# Shaping a minibinder interface on a DUF6628 family protein

The starting design was a 63-residue minibinder that set two helices and a short strand against its target, a DUF6628 family protein from Novosphingobium. All structures and binding outcomes described here were computed predictions, and none was measured experimentally.

Target sequence: MDINEPNSMTHMLPHPAPSDQTTRMLLIAARRMAVHGLYDASAAMLMVQAFGIHFRKPLVLLRAFLMETSAAASGDIRIAPCCLPRMTLQEGSMMAAIAHAAARPDVAASHLTHLTGQDVPGALVTTAQALSVSLSECGRPVVLD

Starting binder sequence: DKELKKLLKKAQKVAKKSNSYFIAKPSGEKLGPDGHIYVFKNKKISKLEKKYYRKLVKYFAKN

Backbone model:
Amino acid sequence: MDINEPNSMTHMLPHPAPSDQTTRMLLIAARRMAVHGLYDASAAMLMVQAFGIHFRKPLVLLRAFLMETSAAASGDIRIAPCCLPRMTLQEGSMMAAIAHAAARPDVAASHLTHLTGQDVPGALVTTAQALSVSLSECGRPVVLD
Amino acid sequence: DKELKKLLKKAQKVAKKSNSYFIAKPSGEKLGPDGHIYVFKNKKISKLEKKYYRKLVKYFAKN
Repeated sequence: MDINEPNSMTHMLPHPAPSDQTTRMLLIAARRMAVHGLYDASAAMLMVQAFGIHFRKPLVLLRAFLMETSAAASGDIRIAPCCLPRMTLQEGSMMAAIAHAAARPDVAASHLTHLTGQDVPGALVTTAQALSVSLSECGRPVVLD
Repeated sequence: DKELKKLLKKAQKVAKKSNSYFIAKPSGEKLGPDGHIYVFKNKKISKLEKKYYRKLVKYFAKN
């Protein structure tokens, strides 16, 4: 598969990565944690850069979110290379879930169902909500295009 | 603060002992010569991992 061919990239990566800088950094941190481990140092540094002095709460909640997501997964959750400027369908659902979880946990739950391939436990929804709130508390909510 | 430090230490210790750091594996799918797709696999989380991470979520939901 050639990533320079528009049709093949669109099939695997239907969504552009968010243009908002802190949202892009959150995506990259999540990608790194999924691939290199929840305690990846580069991912932690991205969270410091994105969320400042109060980075620890969103960092810990992102780890919890990814762990709960992995436990709830019934199908494949495809993760693109960390800096790729497009997202898989699942990455789009993940970002949408976090974006909506604080104000609309019902909408977030729908996105989490798409992400995991099954109805999700309340613990995953609660974790997404806590993460989403923590980002807003830093003044850096998820911003989708 | 004191409760948070305890929970963080326990969560990390359990994750290290269980080798539960990694949650994705190579899928075999490529995006050209240098790009790789990874997949989350359904991963059994130990009772202790689940316990401490869920306590952390509850702590942050209150504070």

Residues belong to the binder unless assigned to the target. In the strand, Y38 and F40 formed backbone hydrogen bonds with target I79 and I77, and the F40 ring lay in a pocket lined by target A34, L66, T69, S70, I77 and I79. Nearby, E29 formed a salt bridge with target R78. The second helix laid Y53, L56 and F60 along the target helix spanning K57 to M67, while the first reached target V60 and Y39 through L8 and Q12.

Each round edited the best design so far, called the reference, and was compared with it.

## The helical flanks and the central loop

In round 1, L8M/R54K ranked worse than the starting design. On the first helix, M8 kept the contact with target V60 and also reached target R56. On the second, K54 lost the arginine's faint contacts with target E68 and A123. These small differences did not clearly explain the result.

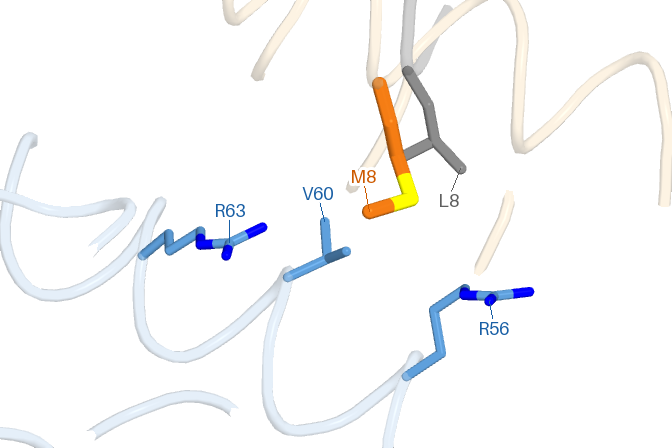
L8M beside target R56, V60 and R63, with the old side chain in gray, the new one in orange and target residues in blue. Only one of the repeated predictions is pictured each time, with dashes for its possible hydrogen bonds; only those that persist from model to model count as bonds in the text.

Predicted binding was far weaker with Q12M/E29D/R54Y in round 2. The binder could not be placed reliably, so its new contacts were unknown. Q12 had rested against target Y39 and E29 had paired with target R78, but no single edit could be blamed.

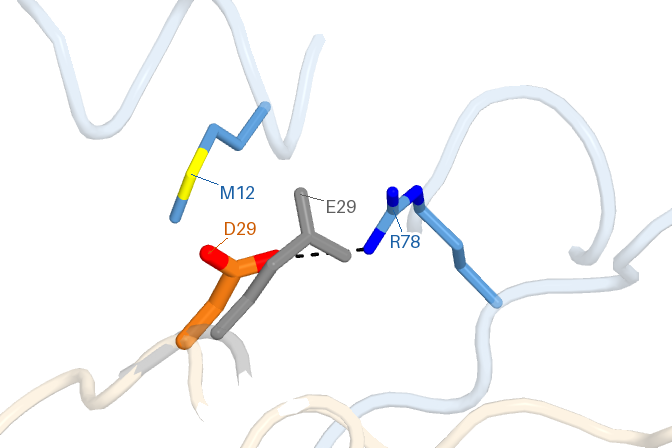
E29D with target M12 and R78.

Round 3 tried E29Q/V39A, which ranked lower. The neutral Q29 still touched target M12 but lost the salt bridge to target R78, and the smaller A39 in the strand kept only target D76. Both edits withdrew from the same arginine, a plausible source of the decline.

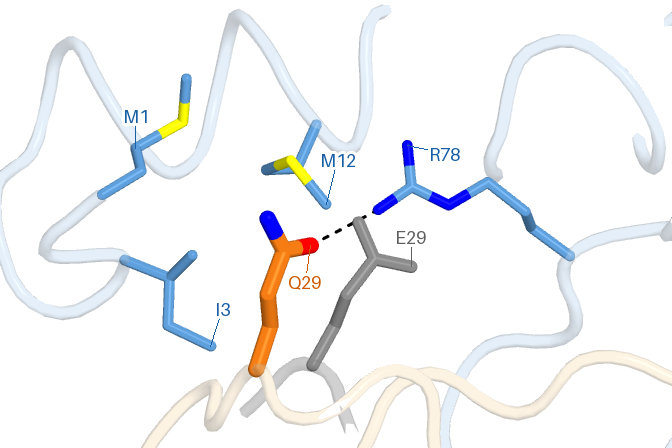
E29Q among target M1, I3, M12 and R78.

With L31K/F40Y/F60M in round 4, the modelled interface deteriorated sharply, and no dependable arrangement emerged. Three largely nonpolar sites had changed together: the loop contact with target M12, L13 and P81, the strand pocket, and the helical contact with target K57, V60 and L61. Their effects could not be separated.

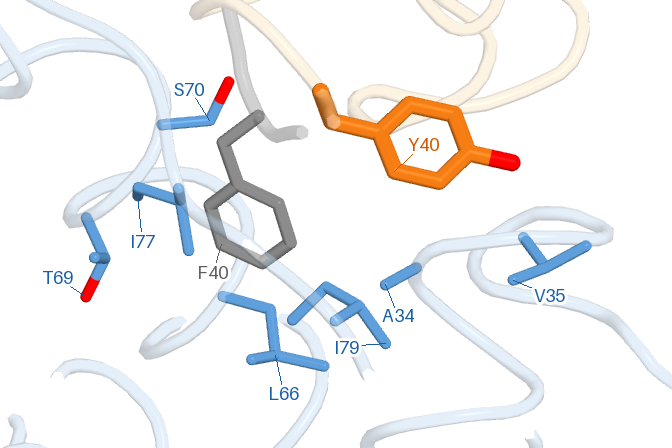
F40Y surrounded by target A34, L66, T69, S70, I77 and I79.

In round 5, I23K/N63H ranked better and became the reference. Loop residue I23 had leaned on target A34, L66 and S70, whereas K23 lay against target H36, possibly a more exposed site suited to a charged tip. The terminal residue only grazed target K57 before and after, making I23K the likelier, though unproven, contributor.

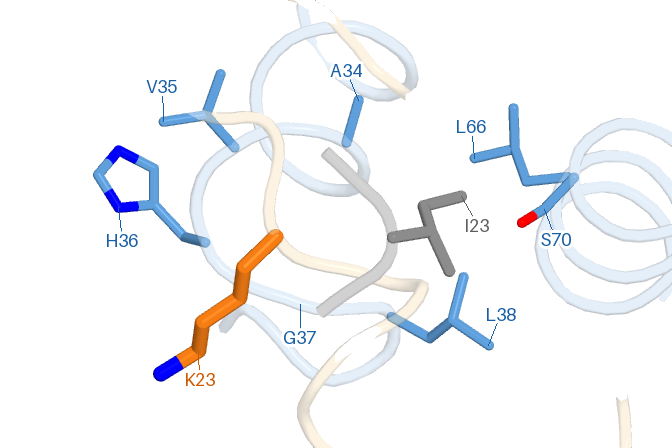
I23K near target A34, H36, L66 and S70.

## The aromatic contacts and neighbouring loops

Y53Q/H63N, in round 6, was predicted to impair binding severely. Q53 retained target A64 and M67 but lost the tyrosine's hydrogen bond to target Y39 and its contact with target R63. As position 63 remained marginal, removal of the broad ring from the second helix was the more probable cause.

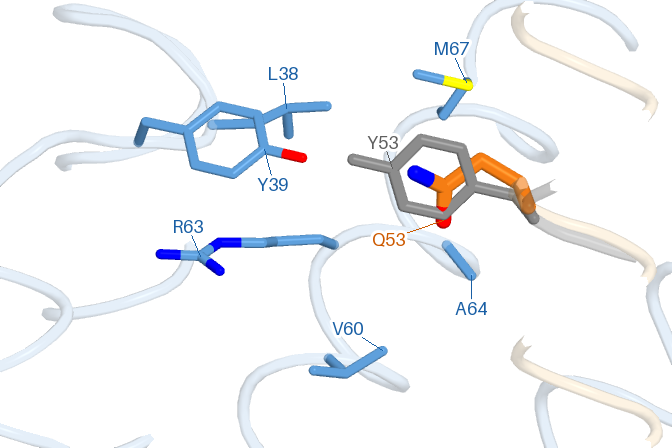
Y53Q facing target Y39, R63, A64 and M67.

Round 7 introduced E29M/Y38W/F60E and ranked far lower, without a trustworthy model of the complex. The edits removed the charge paired with target R78, enlarged a strand residue beside target V35, and put an acid where phenylalanine had covered target V60 and L61. Any of these might have been costly.

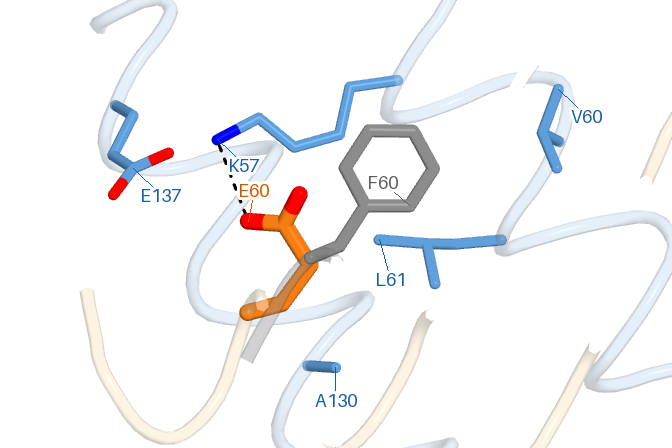
F60E with target K57, V60 and L61.

In round 8, L8V/F40Y ranked far worse. The shorter V8 no longer reached target V60, while Y40 preserved the contacts with target S70 and I77, including the backbone bond. Lost helix packing or a hydroxyl in a mostly nonpolar pocket could have been responsible.

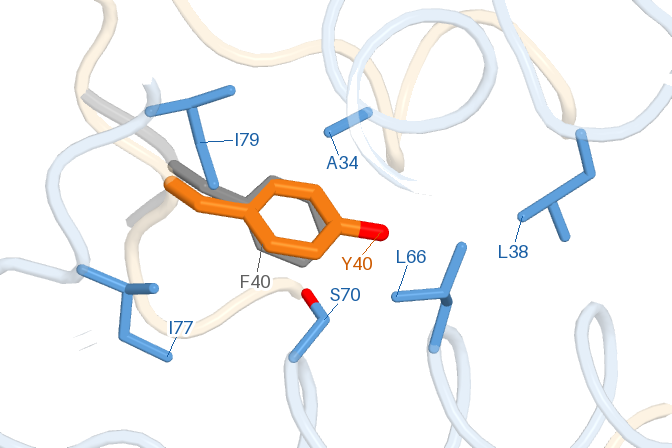
F40Y amid target A34, L38, L66, S70, I77 and I79.

The modelled interface deteriorated greatly with A11I/G32E in round 9. A11 had only skimmed target Y39 and I11 found no lasting partner, while loop position 32 exchanged a faint contact with target M1 for one with target M9. Elsewhere, L8, Q12 and K43 lost their hold on target V60, Y39 and S70, respectively, suggesting an indirect shift in how the binder sat.

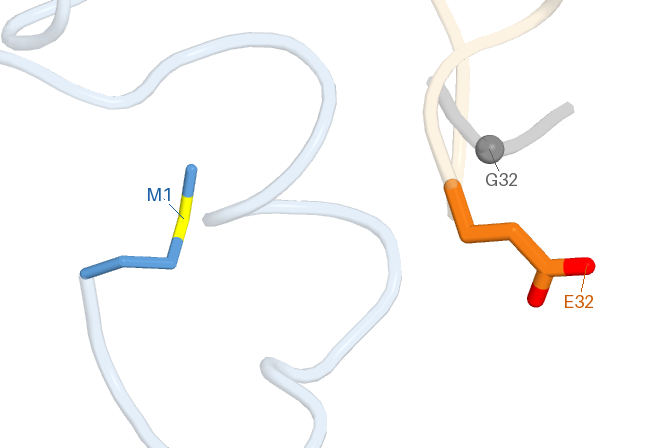
G32E and target M1.

Round 10, N42Y/K43N/F60D, gave far weaker predicted binding and left the binder's placement uncertain. In the loop after the strand, N42 had hydrogen-bonded to the backbone of target S70, A71 and A73, which a bulky tyrosine might not reproduce. Aspartate also seemed a poor match for the nonpolar surface beneath F60.

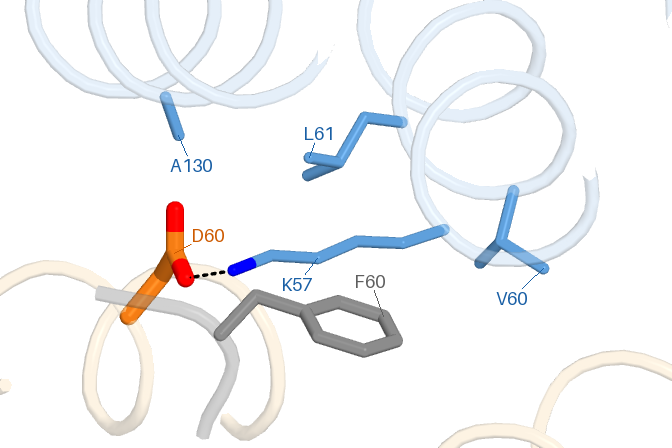
F60D beside target K57, V60, L61 and A130.

A15L/I37F/H63Q ranked far lower in round 11. L15 added target L38 to its contact with target Y39, and Q63 stayed peripheral. F37 left target R78 and spread onto target M12, L13 and T88, while L31 lost target M12. The ring may have competed with its loop neighbour, although the contacts did not settle the cause.

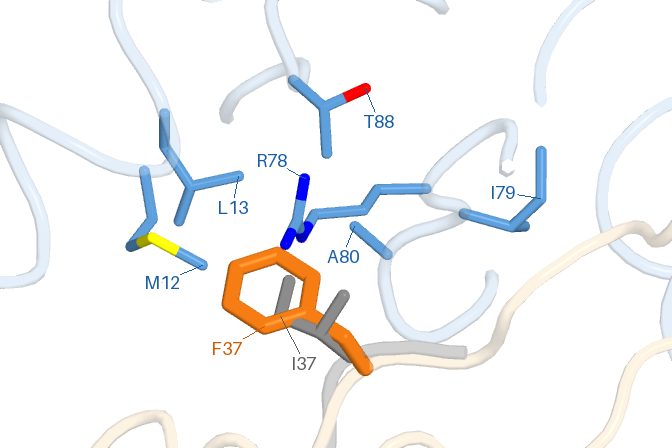
I37F among target M12, L13, R78, A80 and T88.

In round 12, F40W/Y53F was predicted to improve binding, and both edits were carried forward. In the preceding reference, F40 had engaged only target S70 and I77; W40 also reached target A34, L66, T69 and I79, suggesting that the larger ring filled the pocket better. F53 gave up the hydrogen bond to target Y39 but lay against it and target R63, A64 and M67, so the hydroxyl appeared dispensable.

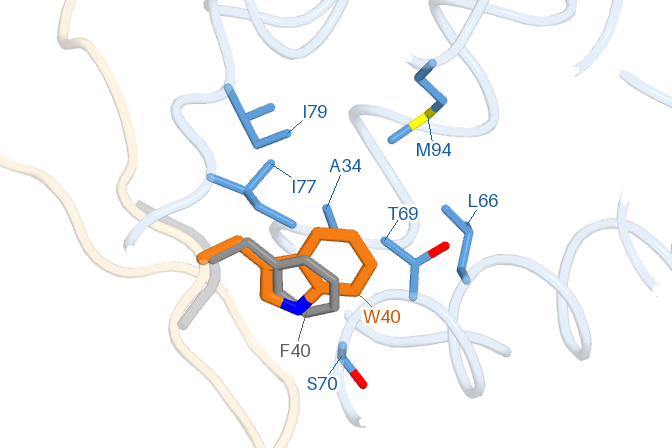
F40W with target A34, L66, T69, S70, I77 and I79.

Round 13 brought E29D/F53Q, which ranked far worse than the new reference. D29 preserved the salt bridge to target R78, whereas Q53 lost target Y39 and R63. The resemblance to round 6 strengthened the inference that position 53 needed a ring.

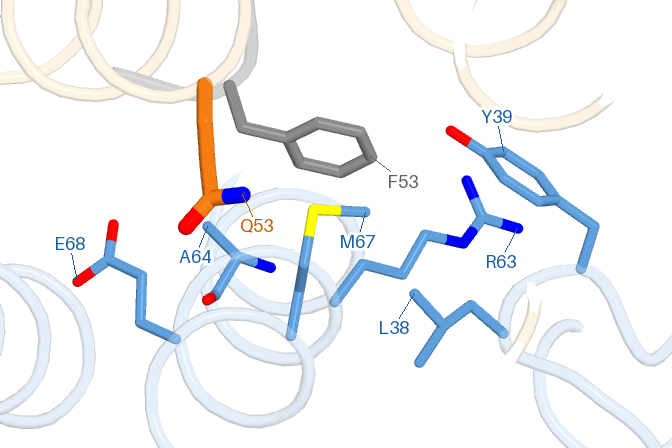
F53Q opposite target Y39, R63, A64 and M67.

## The second helix, the strand and the periphery

Predicted binding was stronger with K41R/K50L/A61R in round 14, and this design became the reference. R41 maintained the salt bridge to target D76. Where K50 had merely brushed target M67, L50 settled against target M67, E68 and A71, and R61 reached target T126 from a previously unengaged position. R54 also gained contact with target E68. The broader footprint of the second helix may have outweighed the loss of N42's bonds to target A71 and A73.

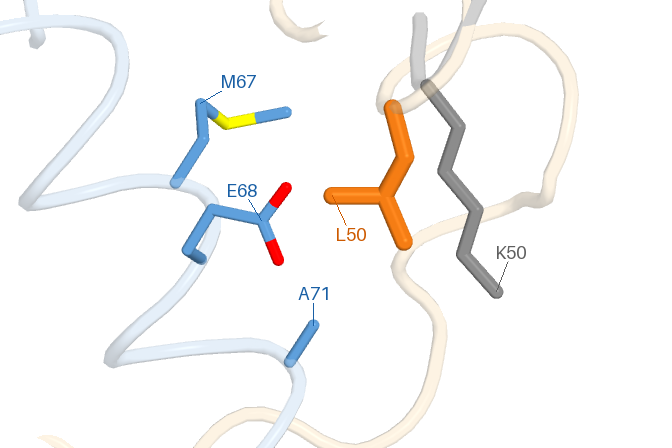
K50L alongside target M67, E68 and A71.

In round 15, V39D/W40F ranked far lower. D39 gained a hydrogen bond to the backbone of target I77 but placed a negative charge beside target D76, where valine had been neutral. F40 kept the strand pairing but lost target T69. Repulsion probably compounded a less completely filled pocket.

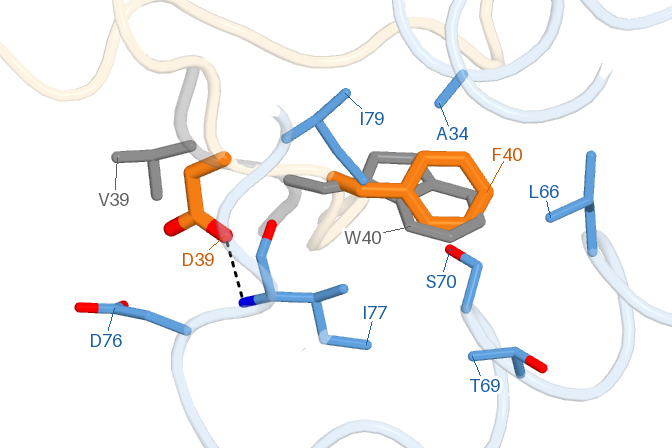
W40F and V39D with target A34, L66, T69, S70, D76, I77 and I79.

The modelled interface deteriorated markedly under F53I/R54H in round 16. I53 touched target A64, M67 and E68 but missed target L38 and R63, which the ring had reached. H54 traded the salt bridge with target E68 for contact with target A123, and L50 parted from target M67 and E68. Either edit could have loosened this stretch of helix.

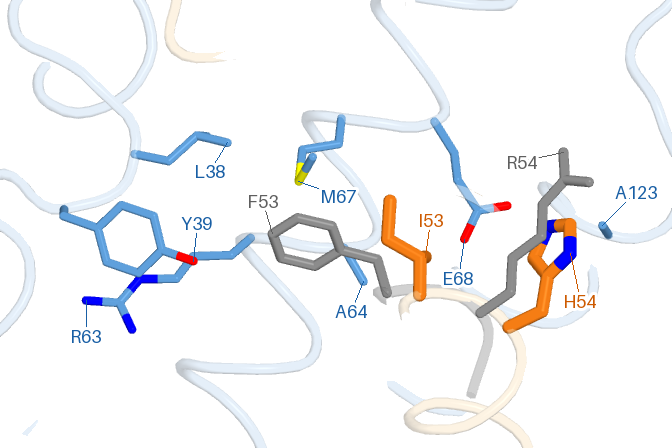
F53I and R54H near target L38, R63, A64, M67, E68 and A123.

Round 17 combined K5E/W40F and ranked worse. E5 created a salt bridge with target R56, where lysine had made no stable contact, but F40 fell short of target L66 and T69. The new charge pair apparently did not make up for the smaller ring.

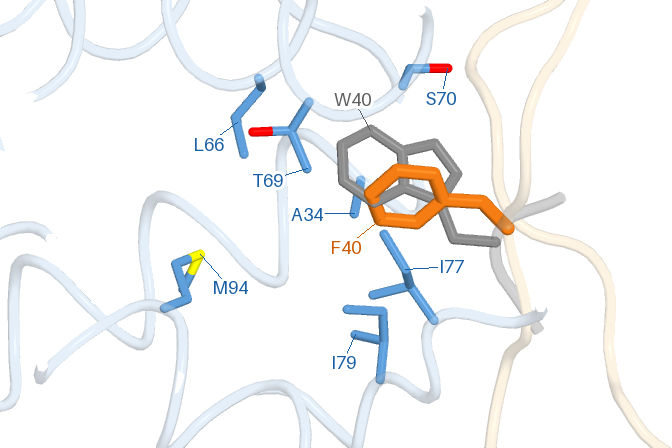
W40F amid target A34, L66, T69, S70, I77 and I79.

With K5E/G35K in round 18, predicted binding was essentially unchanged, and the reference was retained. E5 again paired with target R56, K35 lost the glycine's slight contact with target P81, and W40 and L50 shed some packing. That K5E was tolerated here pointed to W40F as the liability in round 17.

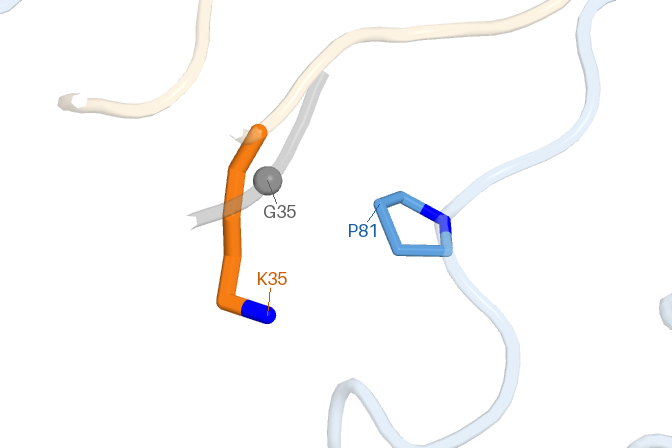
G35K and target P81.

In round 19, I45R/R54E/F60M was predicted to impair binding greatly, and no reliable complex was obtained. I45 had nestled against target M67, S70 and A71, R54 had paired with target E68, and F60 had covered target K57, V60 and L61. A buried charge, repulsion between acids and loss of the ring were all possible explanations.

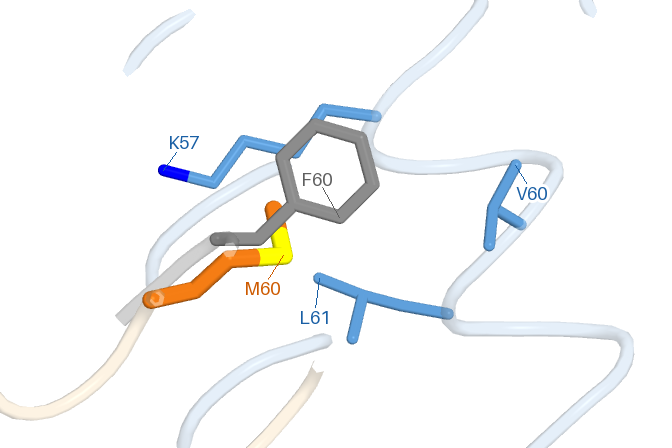
F60M beside target K57, V60 and L61.

## The interface as a whole

The best design came from round 14 and ranked far better than the start. It carried I23K/F40W/K41R/K50L/Y53F/A61R/N63H, and its interface was predicted with confidence.

Final binder sequence: DKELKKLLKKAQKVAKKSNSYFKAKPSGEKLGPDGHIYVWRNKKISKLELKYFRKLVKYFRKH

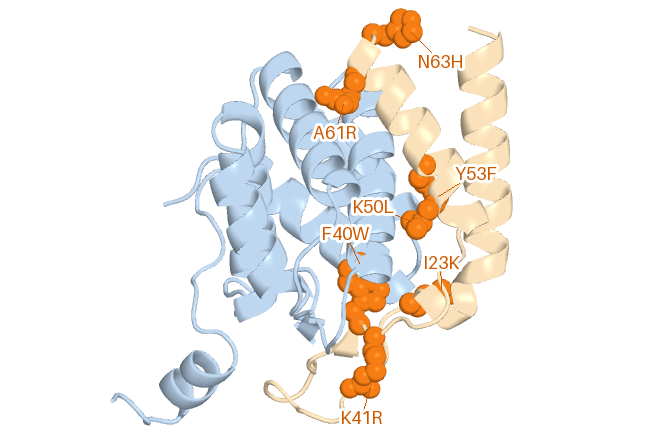
The whole final complex, with the target in pale blue, the binder in pale orange and side chains that differ from the start as orange spheres.

Because edits always came in groups, preferences at single positions remained inferences. The predictions favored a strand paired with target I77 and I79, with tryptophan at position 40 filling the adjacent pocket, and an aromatic ring at position 53 across target R63, A64 and M67. Phenylalanine at position 60 covered target V60 and L61, and every design replacing it lacked a reliable placement. Aliphatic side chains at positions 8, 31, 45 and 50 extended this nonpolar core.

Around the core, the predictions favored complementary charges: an acid at position 29 for target R78, and basic residues at 41 and 54 for target D76 and E68. The best design also held lysine at 23 beside target H36 and arginine at 61 beside target T126. The predictions argued against an acid at position 39 or 60, a smaller ring at 40, a nonaromatic residue at 53, and the tested combinations that added bulk at 11 and 32 or at 15 and 37.